Design review of a minibinder against a glyoxalase-like protein

The target was a bacterial glyoxalase-like domain-containing protein, and the sequence used may represent one domain of it. The site spanned helices, strands and loops, with nonpolar and aromatic side chains interspersed with charged ones.

Target sequence: MAITLNHTIVPARDKVASARFFADIFGLRYDGEVGPFAPVRVNDSLTLDFGDDDGGFEAHHYAFLVDDAEFDAIFARVRAAGLPFASSPHGGFDNQISRYGRDGRRVYFPDPNGHFLELMTRVD

Starting binder, 68 residues: RNPDLSFATETVTIDGDSYYFIFDFKSGAARALKLAKRPKAINIDDASPPVRAAFERFVREMKAEAAQ

Predicted complex (target, then binder):
């Protein structure tokens, strides 16, 4: 049995709005609050628990490995939503993706809390 | 505006700085981020008058759209 991250708390200024944003962009479901959280199930092993915080939290970075079809679908929604995006975590929002390695693609975009979300198609 | 999304966004550039606005149609919540090297949530009450005006226009337009 491998160690898997089963869930983690994502601090949010509005947990329900954050969960809806994440679910809509990633093509996932948001099915309502569970206790103090607004959960989004990312896959069979991971849930993100969005929780209200008064804004005293530092920005988080979440990187998601996706295949090319998932990248295309998610990035199409990023563009359709008019979200700003970046090719680099440090170079500002140039509205470009980055290509790396043989055929890897990577992109960064913000969530409503200023957390930096990343899609990547290759590990190397 | 994408009707399949529960939110709307706008990005504006004011005095050389980029800002990102987001509105959640169900709750009516709105947020503003300043885009620099990294995104940063801002308190709109502390923003310059033109940034605050742009945010207020965005929120007003999105509330009107939500009412349709």
């Amino acid at each position: 049995m491998a160690i898997t991250l089963n869930h983690t708390i994502v601090p949010a200024r509005d947990k329900v709005a954050s969960a809806r944003f994440f679910a809509d962009i990633f093509g996932l479901r948001y099915d309502g609050e569970v206790g103090p959280f607004a959960p989004v199930r990312v896959n069979d092993s991971l849930t993100l628990d969005f929780g209200d915080d008064d804004g005293g939290f530092e920005a988080h970075h979440y990187a998601f490995l996706v295949d090319d079809a998932e990248f295309d679908a998610i990035f199409a929604r990023v563009r359709a939503a008019g979200l700003p995006f970046a090719s680099s975590p440090h170079g500002g929002f140039d509205n470009q993706i980055s290509r790396y390695g043989r055929d890897g693609r990577r992109v960064y975009f913000p969530d409503p809390n200023g957390h930096f979300l990343e899609l990547m198609t290759r590990v190397d | 505006r994408n009707p399949d999304l529960s939110f709307a966004t706008e990005t504006v550039t004011i005095d050389g700085d980029s800002y990102y606005f987001i509105f959640d149609f169900k709750s009516g919540a709105a947020r503003a981020l300043k885009l620099a090297k990294r995104p940063k949530a801002i308190n709109i009450d502390d923003a310059s008058p033109p940034v605050r005006a742009a945010f207020e226009r965005f929120v007003r337009e999105m509330k009107a759209e939500a009412a349709q």

Every structure and every effect on binding described here was computed, and none was measured.

The starting binder met the site with its strands and adjoining loops. Its Phe7 lay against target Phe21, Ile25 and Ala81, its Asp24 formed a salt bridge with target Arg20, and its Pro39 rested on target Phe93, Pro110, Gly114 and Phe116. Each candidate was made by editing the best binder so far, the incumbent, and was judged against it.

The first candidate combined Tyr20 to Leu with Ala36 to Val and was predicted to bind more weakly. Tyr20, in the second strand, had touched target Leu83, Pro84 and Pro110, while loop residue Ala36 had grazed target Gly92 and Phe93. No reliable pose emerged to show which edit was responsible, and the starting design stayed.

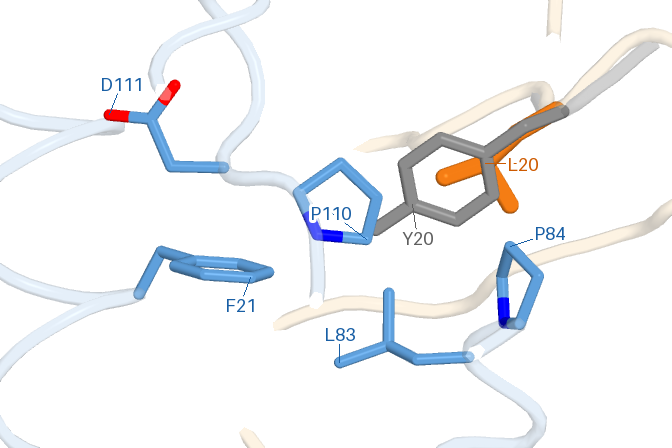
Tyr20 to Leu, with the old side chain gray, the new one orange and target residues, including Leu83, Pro84 and Pro110, blue. These views use one predicted model apiece and draw its polar contacts as dashes; only those that persist from model to model count as bonds in the text.

Asp4 to Glu with Arg31 to Phe had a large positive predicted effect. Loop position 4 only brushed target Asp24 before and after. In the third strand, Arg31 had hydrogen-bonded to the backbone of target Arg13, at the price of bringing like charges together. Phe31 instead lay against target Asp14, Ala17 and Pro112, and binder Ala29 also reached Asp14, though some packing was lost elsewhere. Trading repulsion for nonpolar contact was a plausible reason, but this candidate did not separate the edits. Both were carried forward.

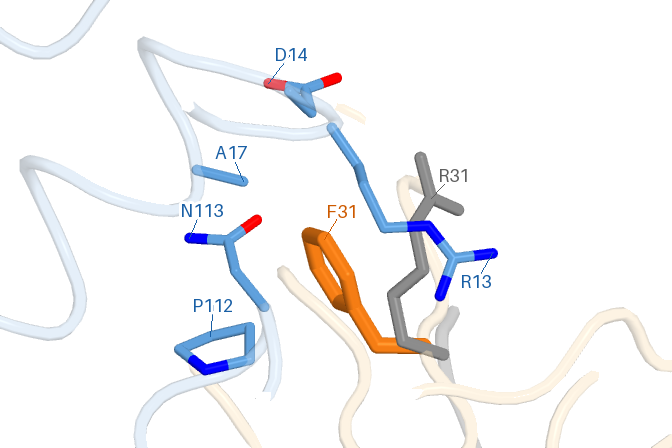
Arg31 to Phe beside target Arg13, Asp14, Ala17 and Pro112.

Glu4 to Asp with Lys26 to Met was predicted to be tolerated, leaving the incumbent in place. Position 4 remained marginal, and loop residue Met26 leaned on target Arg20 as the lysine had, suggesting that this contact did not depend on charge.

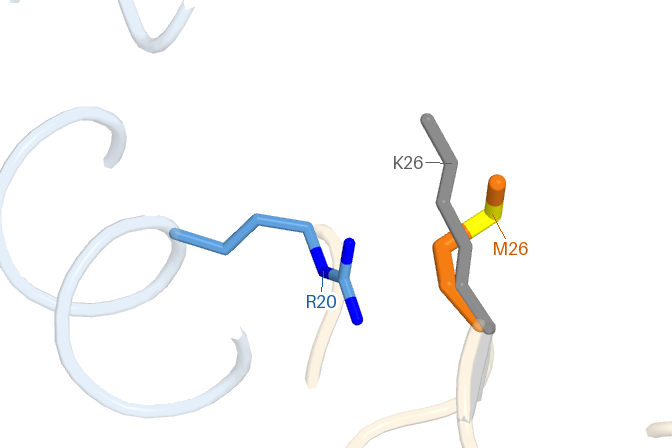
Lys26 to Met beside target Arg20.

Leu35 to Val with Ile42 to Tyr made binding much less likely, by the model, and was dropped. Leu35, in the third strand, had spanned target Pro84 and Phe93, whereas loop residue Ile42 had scarcely met target Arg13. Valine may have been too short or tyrosine too bulky, but there was no dependable pose to test either idea.

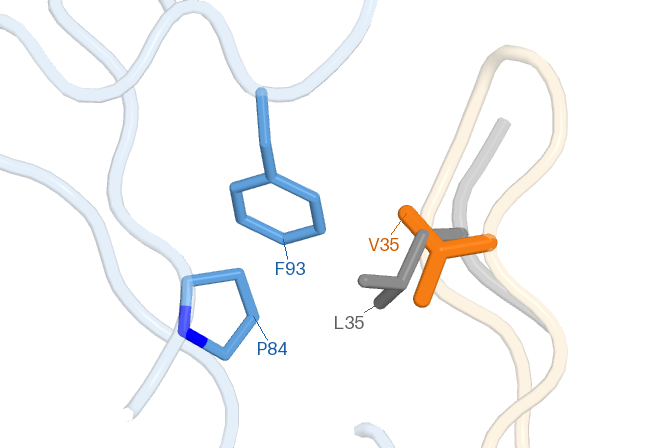
Leu35 to Val with target Pro84 and Phe93.

Leu5 to Phe was predicted to be advantageous and gave a new incumbent. This loop residue moved from target Asp24 and Ala81 to the helical patch of target Arg77, Ala80 and Ala81, and binder Leu33 regained contact with target Gly114. Small alanines and the hydrocarbon stem of an arginine probably offered a good surface for a broad ring.

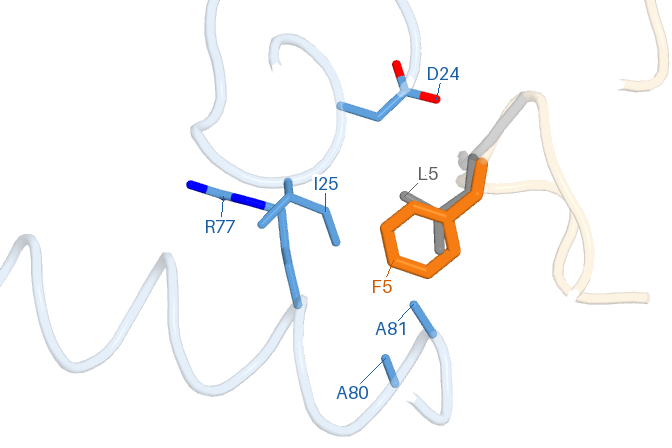
Leu5 to Phe near target Asp24, Arg77, Ala80 and Ala81.

For Glu4 to Met, the predicted effect was neutral, and Glu4 was retained. The glutamate had hardly touched target Asp24 and the methionine found no lasting partner, as would fit a position outside the main interface.

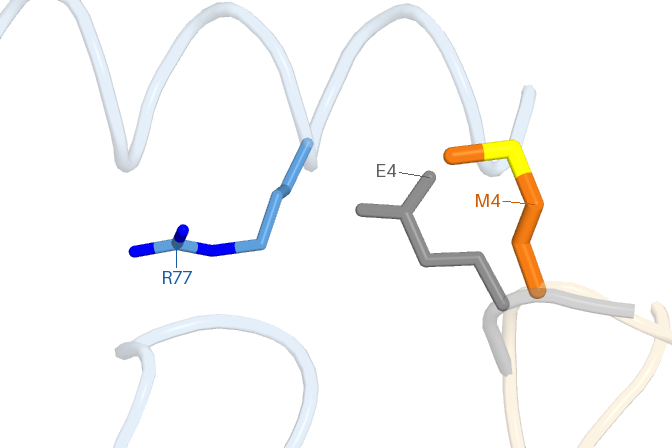
Glu4 to Met with target Arg77.

Phe31 to Tyr was predicted to be strongly damaging and was rejected. The tyrosine hydrogen-bonded to target Asp14 and touched target Arg13, but no longer rested on target Ala17 and Pro112. Binder Ala29 also lost its contact with Asp14. Accommodating the hydroxyl apparently drew the ring off its nonpolar seat, a cost that the hydrogen bond did not repay.

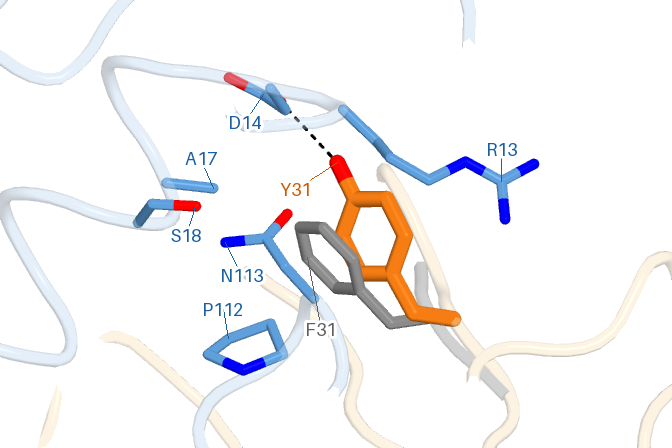
Phe31 to Tyr among target Arg13, Asp14, Ala17 and Pro112.

With Phe5 to Gln, the candidate was predicted to bind more weakly, so Phe5 stayed. Glutamine kept the contact with target Ala81 but gave up Arg77 and Ala80. A flexible polar side chain probably covered this helix less well than the ring.

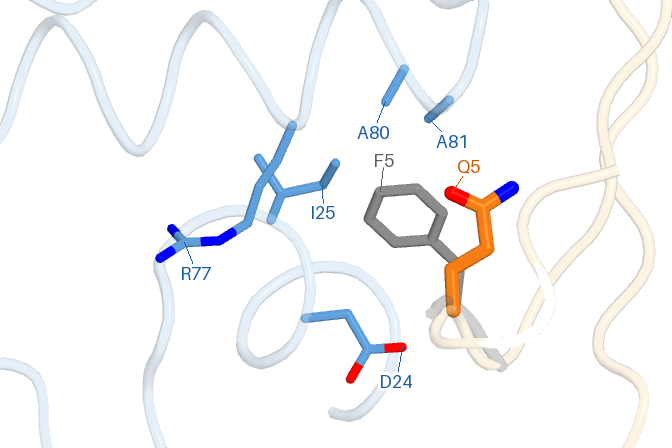
Phe5 to Gln near target Arg77, Ala80 and Ala81.

Phe7 to Ile with binder Asp24 to Ser had a large negative predicted effect, and neither was kept. The edits removed a first-strand ring that had contacted target Phe21, Ile25, Ala81 and Leu83, and the second-strand charge that had paired with target Arg20. Either loss could have mattered, and the binder could not be placed with confidence.

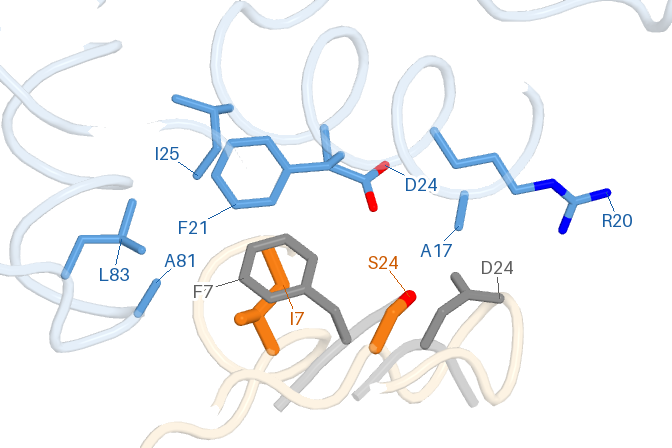
Phe7 to Ile and binder Asp24 to Ser, with target Arg20, Phe21, Ile25 and Ala81.

Phe31 to Leu left the binder less likely to bind, by the model, and was set aside. Leucine touched target Arg13 and Pro112 but missed Asp14 and Ala17. Nonpolar character alone seemed insufficient here without the reach and flat face of phenylalanine.

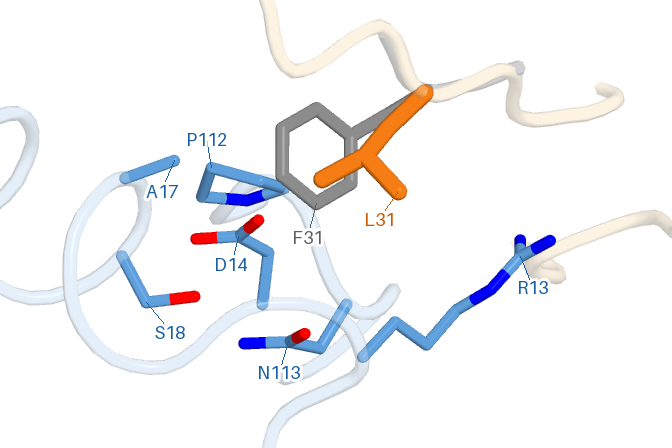
Phe31 to Leu with target Arg13, Asp14, Ala17 and Pro112.

Ala29 to Arg was predicted to be tolerated but did not displace the incumbent. This third-strand position kept its contact with target Asp14 and added a salt bridge to it, while binder Ala32 and Ala41 picked up target Arg13. The cost of ordering and desolvating a long charged side chain may have cancelled those gains.

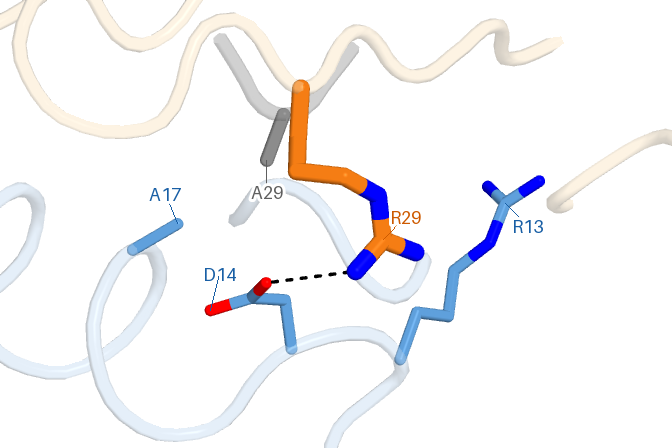
Ala29 to Arg beside target Arg13, Asp14 and Ala17.

Reverting Phe31 to Arg gave a candidate predicted to bind far more weakly, and Phe31 remained. Arginine returned to its backbone hydrogen bond and like-charge encounter with target Arg13, abandoning target Asp14, Ala17 and Pro112. This isolated position 31 and supported it as the main source of the earlier paired gain.

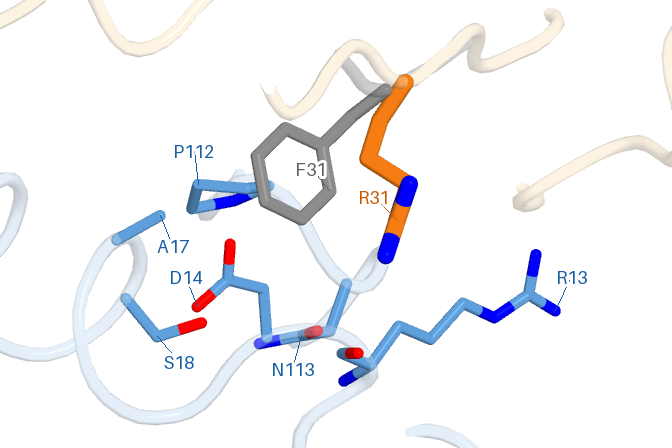
Phe31 to Arg among target Arg13, Asp14, Ala17 and Pro112.

With Tyr20 to Leu alone, the binder was predicted to bind more tightly and became the incumbent. Leucine kept target Pro84 but relinquished Leu83 and Pro110. Elsewhere, binder Arg38 regained target Phe116 and binder Phe7 lost target Leu83. The contacts did not clearly explain the gain, although a smaller side chain may have let the binder settle differently. The first candidate's setback could therefore have come from Ala36 to Val or from the different background sequence.

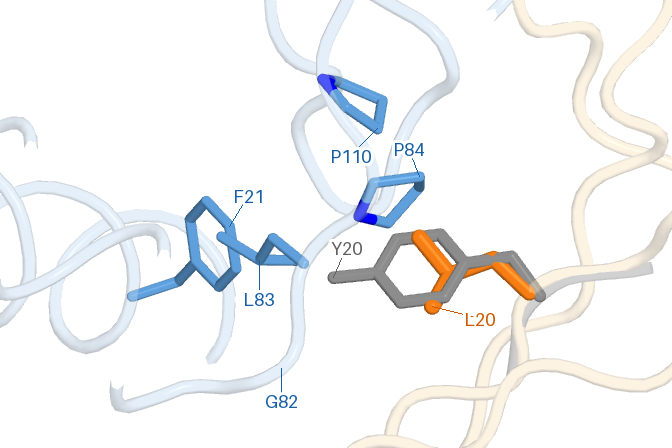
Tyr20 to Leu near target Leu83, Pro84 and Pro110.

The predicted effect of Ala29 to Thr with Pro39 to Lys was strongly negative, and both were discarded. Thr29 added a hydrogen bond to target Asp14. In the fourth strand, Lys39 kept target Phe93 and Phe116 and bonded to the backbone of target Pro89, but lost Pro110 and Gly114, while binder Arg38 left Phe116. Losing the compact fit of proline seemed the likelier cause, though neither edit was tried alone.

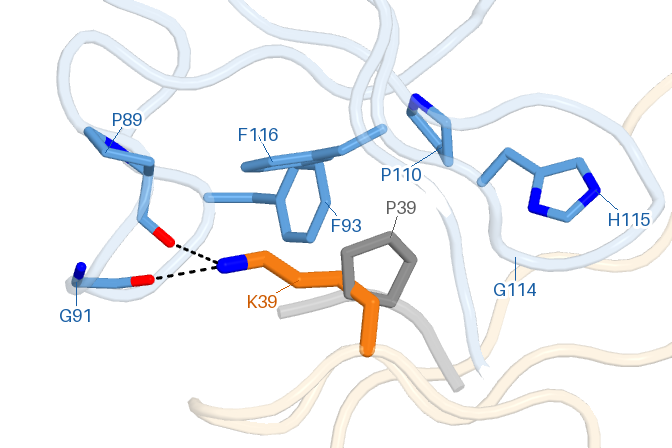
Pro39 to Lys with target Pro89, Phe93, Pro110, Gly114 and Phe116.

Glu4 to Asp with Ser6 to Asp was predicted to be neutral and was not adopted. Position 4 stayed peripheral. Loop residue Asp6 kept the contact with target Arg20 and the backbone hydrogen bond to target Asp24, but exchanged serine's additional hydrogen bond for packing and a like-charge approach to that aspartate. The preserved backbone bond may explain the tolerance.

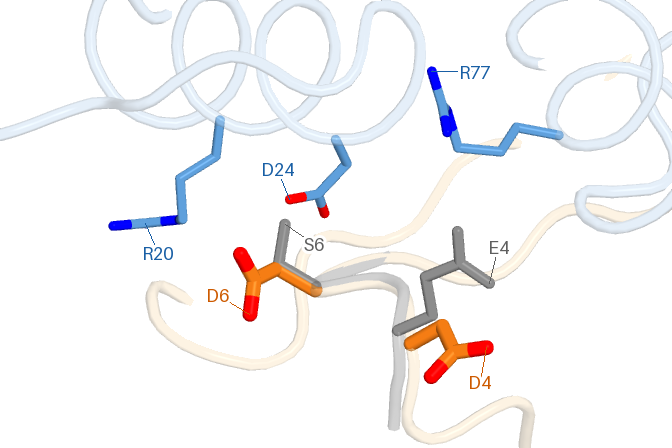
Ser6 to Asp and Glu4 to Asp, with target Arg20, Asp24 and Arg77.

Binder Asp24 to Glu with Lys37 to Ile was predicted to be severely damaging, and the incumbent stood. The binder took a different pose, with Glu24 against target Phe93 in place of the aspartate's contact with target Ala17 and salt bridge to Arg20. Loop residue Lys37 had touched target His90, whereas Ile37 had no stable partner. Preserving the charge at position 24 did not preserve the pairing, although either edit could have driven the change.

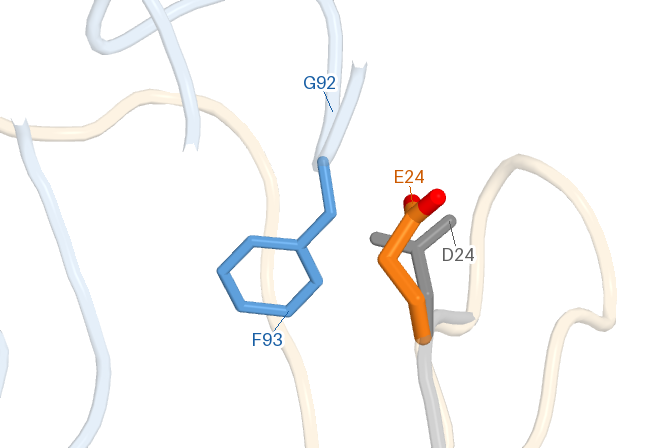
Binder Asp24 to Glu near target Gly92 and Phe93, with the old binder laid onto the new pose.

Phe7 to Val with Lys37 to Gly was much less likely to bind, by the model, and was not retained. The pose shifted, taking position 7 from target Phe21, Ile25 and Ala81 to Phe93. Gly37 lost target His90, and binder Phe5 and Ser6 lost contacts with the target helices. Valine may have been too small to hold that patch, but the flexibility of glycine could also have contributed.

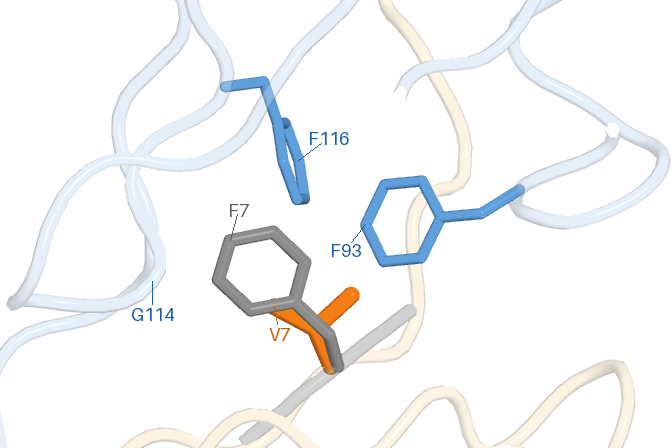
Phe7 to Val near target Phe93, Gly114 and Phe116, with the old binder overlaid on the new pose.

Phe7 to Asn had a large negative predicted effect and was rejected. The pose changed, and Asn7 lay against target Phe93 instead of Phe21, Ile25 and Ala81. Because this edit alone rearranged the complex, Phe7 appeared to be an anchor, holding a hydrophobic patch poorly suited to a small polar amide.

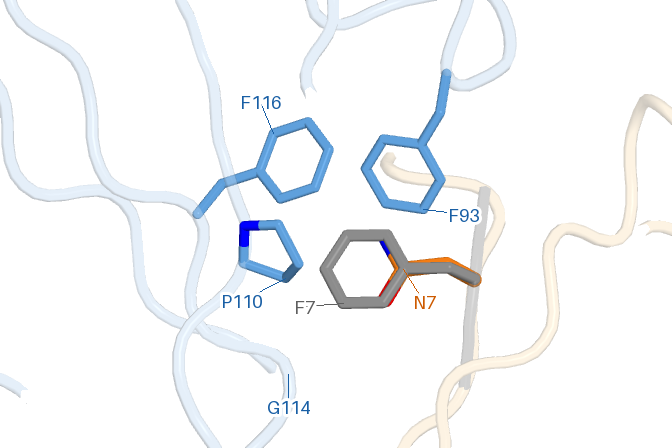
Phe7 to Asn near target Phe93, Pro110 and Phe116, with the old binder superposed on the new pose.

Arg38 to Leu was predicted to bind far more weakly, so Arg38 was kept. Both side chains at this loop position touched target Phe116, and the contacts did not explain the difference. Arginine can interact with an aromatic ring in ways leucine cannot, but that remained conjecture here.

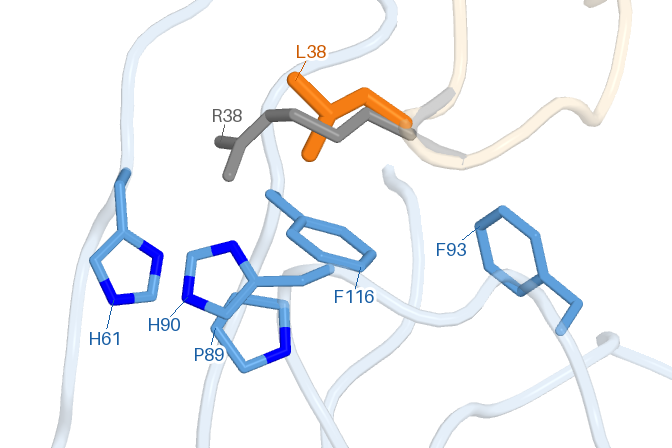
Arg38 to Leu with target His61, His90, Phe93 and Phe116.

The best design overall carried Asp4 to Glu, Leu5 to Phe, Tyr20 to Leu and Arg31 to Phe. It had a confidently modelled interface and was predicted to bind far more tightly than the start.

Final sequence: RNPEFSFATETVTIDGDSYLFIFDFKSGAAFALKLAKRPKAINIDDASPPVRAAFERFVREMKAEAAQ

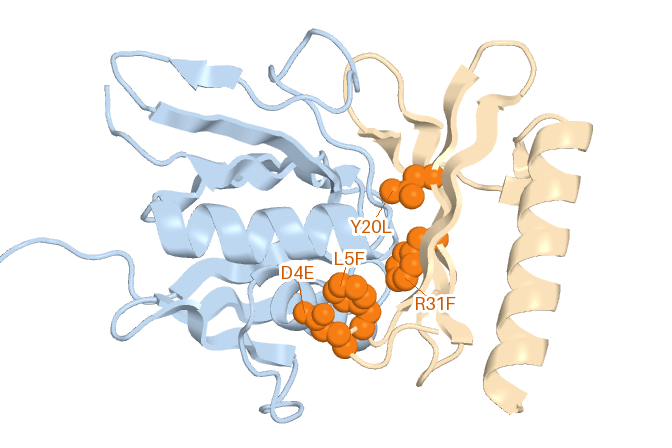
The final complex, with the target pale blue, the binder pale orange and side chains that differ from the start as orange spheres.

The predictions favored a binder with three phenylalanines: Phe7 on target Phe21, Ile25 and Ala81, Phe31 on target Asp14, Ala17 and Pro112, and Phe5 on target Arg77, Ala80 and Ala81. They also preferred leucine to tyrosine at position 20, against target Pro84, and arginine to leucine at position 38, against target Phe116. Binder Asp24, paired with target Arg20, and the nonpolar Leu35 and Pro39, beside target Phe93, looked worth keeping, as did Lys37, although that evidence came only from paired edits. Binder positions 4, 6, 26 and 29 accepted some changes without predicted benefit. The predictions disfavored smaller or polar residues at position 7, glutamine at position 5, and arginine, tyrosine or leucine at position 31. Added hydrogen bonds and salt bridges brought no predicted gain in these candidates, and those that gave up nonpolar packing for a hydrogen bond fared far worse.